The target is an SCP2 domain-containing protein: MGSSSFRSPQEFREVIDQIFGLMDGDEMGPQLRDADVPQRFEFEDLDLVVNVRAARPDEDGRYIVWEWTDDVDWEPKVRMEMSSETANKYFQGKENIAMAIARRRIKTGGDIKAALALIPVVKPVYARYVDLVEREYPHLKV

The starting binder is an antibody Fv, numbered sequentially along each chain: VH: QVQLVQSGAEVKKPGASVKVSCKASGYTFTKHEIHWVRQAPGQGLEWMGYIDPDDGETKYNEKFRGKATMTSDTSASTAYMELSSLRSDDTAVYYCARPDMHDINFHYWGQGTTVTVSS VL: DIVMTQSPSTLSASVGDRVTITCKASQDVGWWYAWYQQKPGKAPKLLISDLVGRASGVPSRFSGSGSGTEFTLTISSLQPDDFATYFCQQSGGGRLTFGQGTKLEIK

Every structure here, and every verdict on whether a mutation strengthens, weakens or preserves binding, is computed rather than measured.

Q: What impact do heavy-chain H102Y and light-chain G94W have on binding strength?

A: Predicted binding strength is about the same. Heavy-chain Y102, in CDR-H3, rests against target I119 as the histidine does, so either ring seems able to supply that contact. Light-chain G94, in CDR-L3, only grazes target A102 and R103, and tryptophan finds no lasting partner despite its size. The starting design remains our reference.

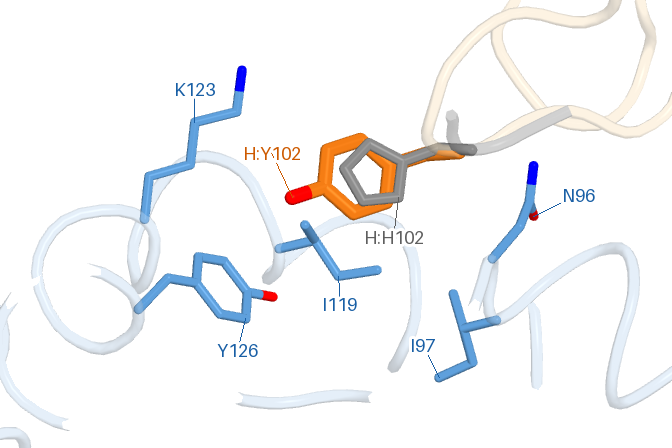
Heavy-chain H102Y is shown near target I97, I119 and Y126, with the old side chain gray, the new one orange and target residues blue. In every panel, a dashed line is a polar contact in that particular model; the text goes by what most predictions agree on, which may be fewer bonds.

Q: Does heavy-chain Y50Q cost us anything in binding?

A: Yes, a great deal of predicted binding is lost. In the reference, this CDR-H2 tyrosine lies against target R103 and hydrogen-bonds to it. With glutamine, the antibody cannot be placed reliably on the target. Glutamine can still form hydrogen bonds, but it probably lacks the reach and broad face that suit tyrosine to an arginine. We keep the tyrosine.

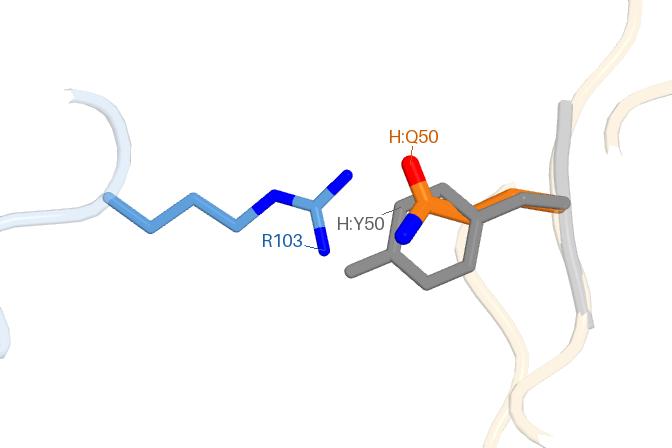
Heavy-chain Y50Q is laid onto the reference pose beside target R103.

Q: What effect do heavy-chain K31N and I104V have on affinity?

A: Predicted affinity increases. In CDR-H1, heavy-chain K31 merely brushes target G93 and K94, whereas asparagine hydrogen-bonds to K94, plausibly a better neighbour for it than another positive charge. In CDR-H3, the smaller valine keeps isoleucine's hydrophobic contacts with target A98 and M99. The mutations arrive together, so neither takes sole credit, and both enter the new reference.

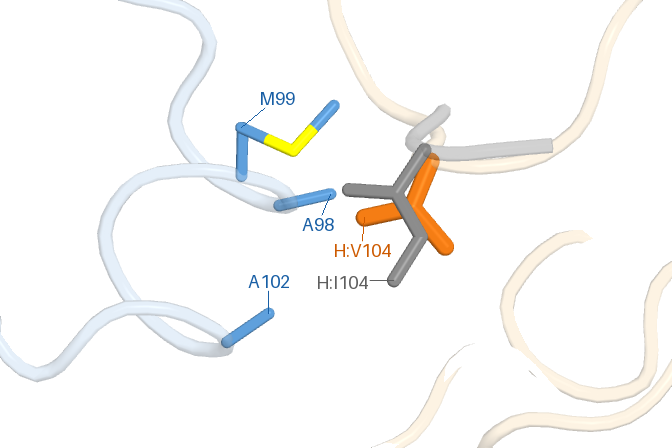
Heavy-chain I104V is shown with target A98, M99 and A102.

Q: How do heavy-chain E33D and H102F affect the thermodynamic favourability of binding?

A: It is computed to fall sharply. In the reference, heavy-chain E33 of CDR-H1 forms a salt bridge with target R103, and heavy-chain H102 meets target I119. The candidate has no dependable binding geometry. Aspartate may be too short for the bridge, or histidine's polar ring nitrogens may be missed. We adopt neither mutation.

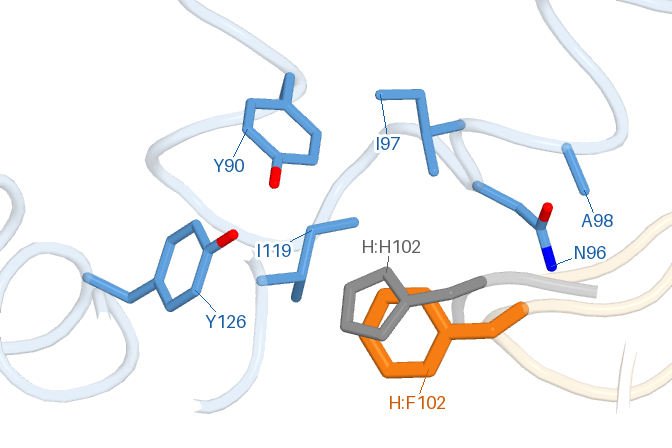
Heavy-chain H102F is shown among target Y90, I97, I119 and Y126.

Q: Plainly, do heavy-chain N31S and D103P help or harm binding?

A: They harm it badly, by prediction. The reference has heavy-chain N31 hydrogen-bonded to target K94, and a backbone hydrogen bond links heavy-chain D103, in CDR-H3, with target N96. Serine may fall short of the lysine, while proline restricts the backbone and could distort the loop. Without a trustworthy model of this complex, both ideas are conjecture. The reference stands.

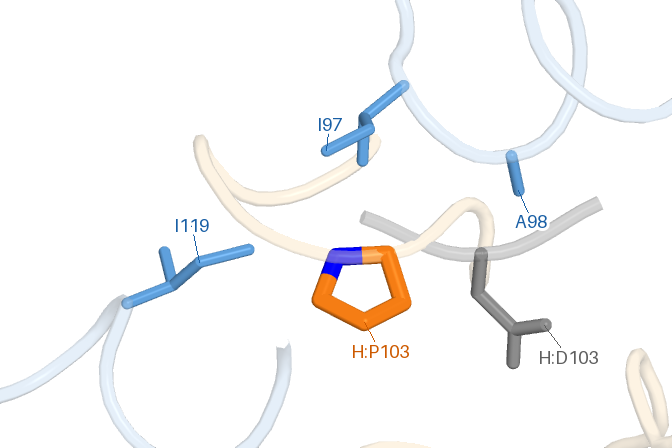
Heavy-chain D103P is shown with target I97, A98 and I119.

Q: Would the antibody bind better or worse after heavy-chain N31Q and D103N?

A: Far worse, the prediction says. The same links to target K94 and N96 are at stake, and again no convincing pose emerges. Both changes look mild: glutamine lengthens the side chain by a carbon, and asparagine keeps aspartate's shape without its charge. Length at the first site or charge at the second may therefore matter. We carry neither forward.

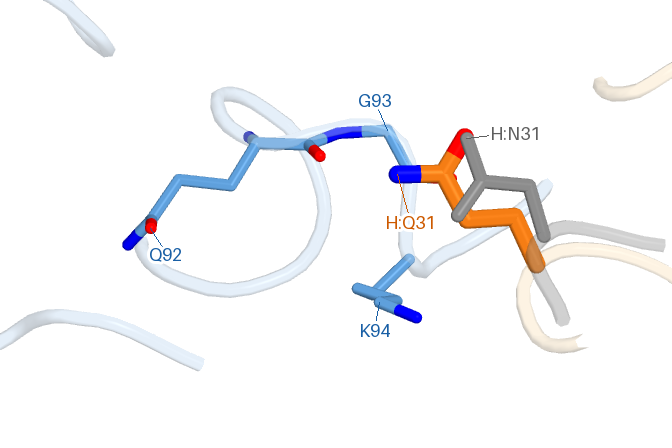
Heavy-chain N31Q is superimposed on the reference pose near target Q92, G93 and K94.

Q: What does light-chain L96Y do to binding strength?

A: Modelled binding strength increases. Leucine at this CDR-L3 position makes no consistent contact with the target, while tyrosine just reaches target M99. So faint a touch hardly explains the gain, though the ring might also brace neighbouring loops. This candidate becomes the reference.

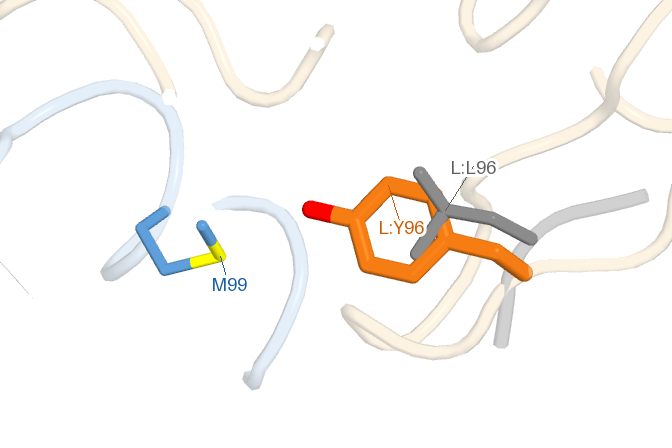
Light-chain L96Y is shown beside target M99.

Q: Is there any cost in binding from heavy-chain D103W?

A: Yes, the predicted loss is large. The backbone hydrogen bond with target N96 survives, but nearby heavy-chain M101 loses its contact with target G93. Replacing a small, charged side chain with a bulky ring may shift CDR-H3. Since this mutation comes alone, it suggests that a side chain can matter even where the contact is a backbone bond. We retain aspartate.

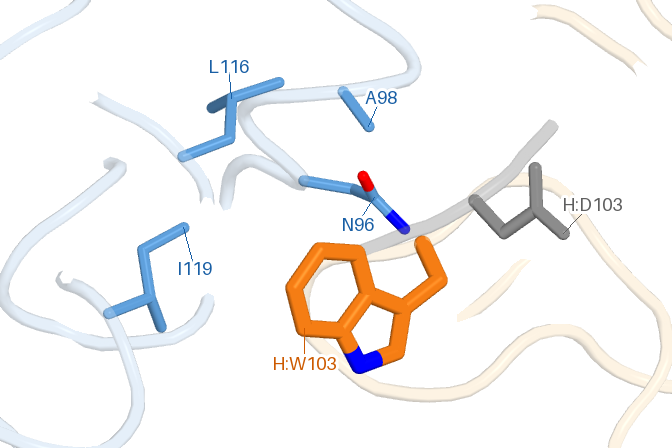
Heavy-chain D103W is shown with target N96, A98, L116 and I119.

Q: How does affinity respond to light-chain W31Y and S91Y?

A: Computed affinity increases. In CDR-L1, tyrosine preserves tryptophan's packing against target I112 and K113. In CDR-L3, serine only skims target A102, whereas light-chain Y91 presses against target M99 and A102 and hydrogen-bonds to R103. A ring tipped with a hydroxyl suits such a partly hydrophobic, partly polar patch.

Elsewhere, heavy-chain H102 picks up target I97 and light-chain W32 regains target A98, while heavy-chain Y50 gives up its hydrogen bond to target R103. We cannot apportion the gain between the two mutations, and both join the reference.

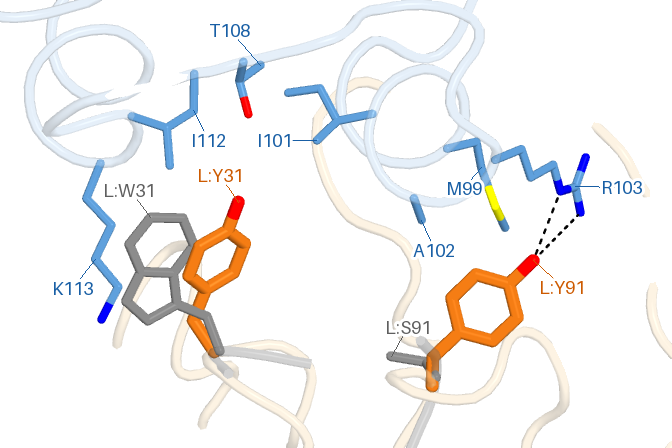
Light-chain W31Y and S91Y are shown with target M99, A102, R103, I112 and K113.

Q: What happens to the favourability of binding with heavy-chain D103G and light-chain W32F?

A: It is predicted to drop steeply, and the candidate's placement is uncertain. In the reference, light-chain W32 of CDR-L1 covers target A98, I101 and A102, a hydrophobic helical surface that phenylalanine may cover less fully. Glycine could also loosen the heavy-chain loop that bonds to target N96. Either might be responsible, and the reference is unchanged.

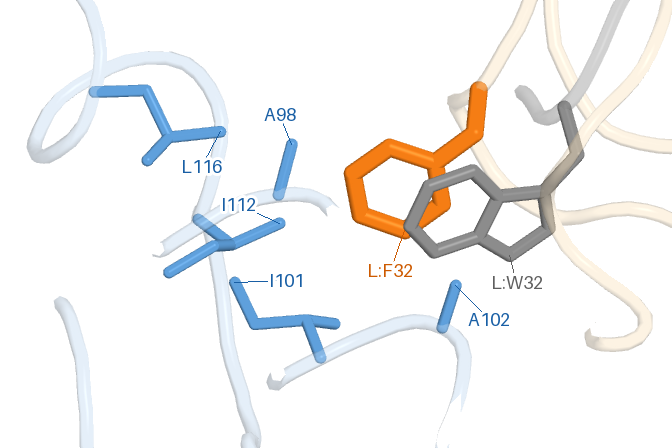
Light-chain W32F is shown with target A98, I101, A102, I112 and L116.

Q: Do heavy-chain N31Y and light-chain Y96L help or harm?

A: They do considerable harm to predicted binding. Heavy-chain Y31 lies against target G93 and K94 but lacks asparagine's hydrogen bond to K94, and heavy-chain T30 loses its bond to that lysine too. Light-chain L96 gives up the slight contact with target M99, undoing an earlier favourable mutation. Heavy-chain Y50 recovers its hydrogen bond to target R103, apparently too little to compensate. We keep the reference.

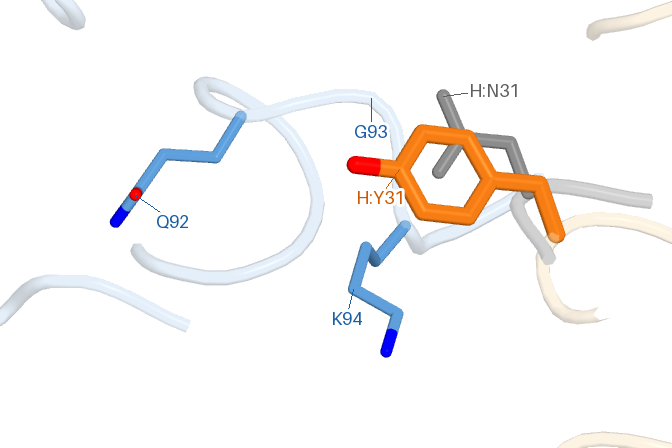
Heavy-chain N31Y is shown near target Q92, G93 and K94.

Q: Would binding be better or worse with heavy-chain E33D and H102W?

A: It is expected to be much worse. The reference uses these positions for the salt bridge to target R103 and for packing against target I97 and I119; the candidate settles into no clear arrangement. Both candidates carrying E33D fare poorly, which casts suspicion on the shorter acid. Yet both also replace the histidine, and tryptophan may crowd that site. Neither mutation is kept.

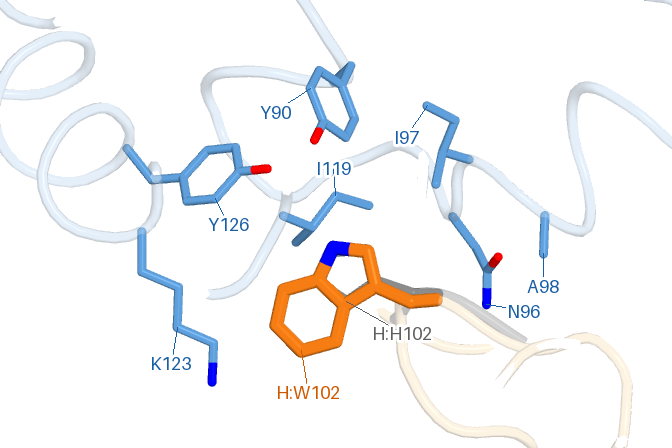
Heavy-chain H102W is shown among target Y90, I97, I119 and Y126.

Q: What is the impact of heavy-chain D54S and D103G on binding strength?

A: Predicted strength decreases greatly. Heavy-chain D54, in CDR-H2, sits against target K94 and forms a salt bridge with it; neutral serine holds no stable contact. Glycine keeps the backbone bond with target N96, and heavy-chain Y50 again hydrogen-bonds to target R103. The lost charge pair, a more flexible CDR-H3, or both could explain the decline. Both aspartates stay.

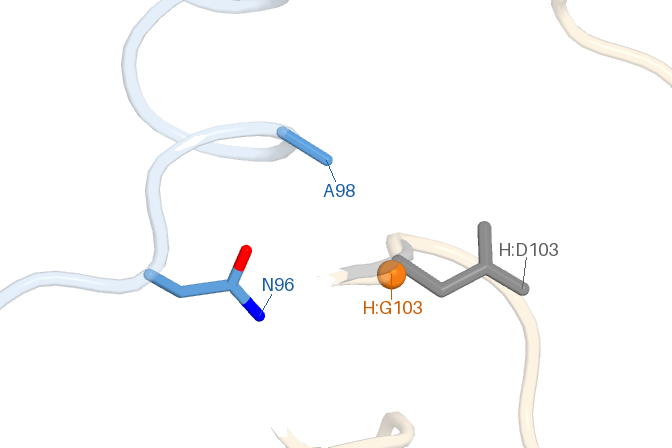
Heavy-chain D103G is shown with target N96 and A98.

Q: Do heavy-chain Y50R and light-chain Y91L cost us any binding?

A: Yes, modelled binding weakens. Where heavy-chain Y50 offers target R103 a ring, arginine brings a like charge close, which probably repels it. Light-chain L91 scarcely reaches target A102, giving up tyrosine's packing on target M99 and its hydrogen bond to R103. Both changes plausibly contribute, and we adopt neither.

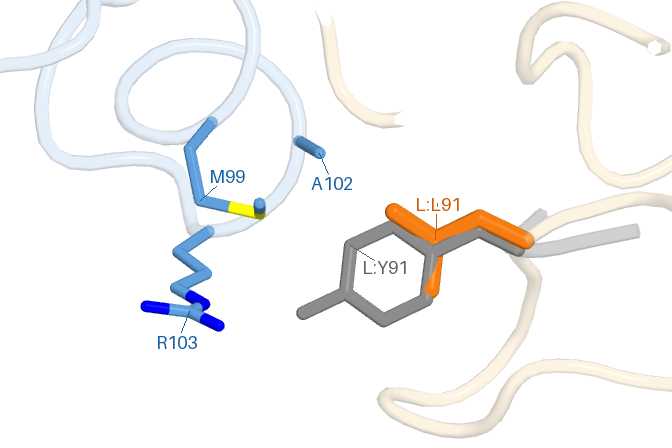
Light-chain Y91L is shown with target M99, A102 and R103.

The best design in the series carries heavy-chain K31N and I104V with light-chain W31Y, S91Y and L96Y. It is predicted to bind far better than the start, with a confidently modelled interface.

Its sequence is: VH: QVQLVQSGAEVKKPGASVKVSCKASGYTFTNHEIHWVRQAPGQGLEWMGYIDPDDGETKYNEKFRGKATMTSDTSASTAYMELSSLRSDDTAVYYCARPDMHDVNFHYWGQGTTVTVSS VL: DIVMTQSPSTLSASVGDRVTITCKASQDVGYWYAWYQQKPGKAPKLLISDLVGRASGVPSRFSGSGSGTEFTLTISSLQPDDFATYFCQQYGGGRYTFGQGTKLEIK

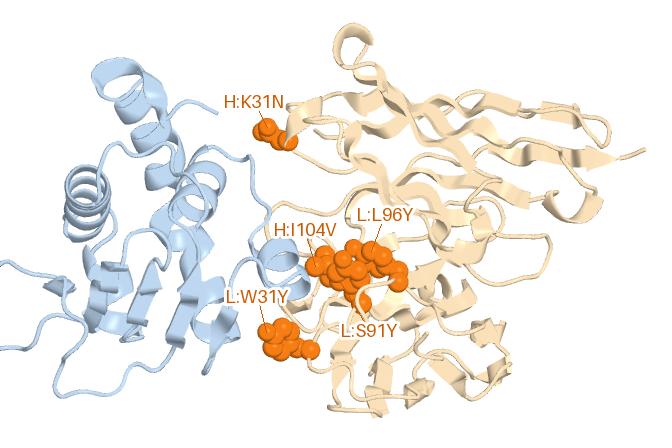
The whole final complex is shown with the target pale blue, the binder pale orange and side chains that differ from the start as orange spheres.

So what does this target want from a binder? Around its basic residues, the predictions favour acids and hydrogen-bond partners. Heavy-chain T30, N31 and D54 attend to target K94, and light-chain D50 pairs with target K113. Target R103 takes a glutamate at heavy-chain 33, along with tyrosines at heavy-chain 50 and light-chain 91.

Over the target's helices, they favour rings and hydrophobic side chains. Heavy-chain P99 and V104 and light-chain W32 and Y91 cover the patch formed by target A98, M99, I101 and A102, with tyrosine preferred to leucine at light-chain 96. Light-chain Y31 and L51 meet target I112 and L116, and heavy-chain H102 meets target I97 and I119.

Finally, they favour preserving the backbone bonds from heavy-chain D100 and D103 to target N96. Every candidate replacing D103 fares far worse, although only tryptophan is tried alone. The predictions also argue against removing the ring at heavy-chain 50 and, more tentatively because the mutations come in pairs, against shortening or neutralising the salt-bridging acids or placing positive charge beside target K94 or R103.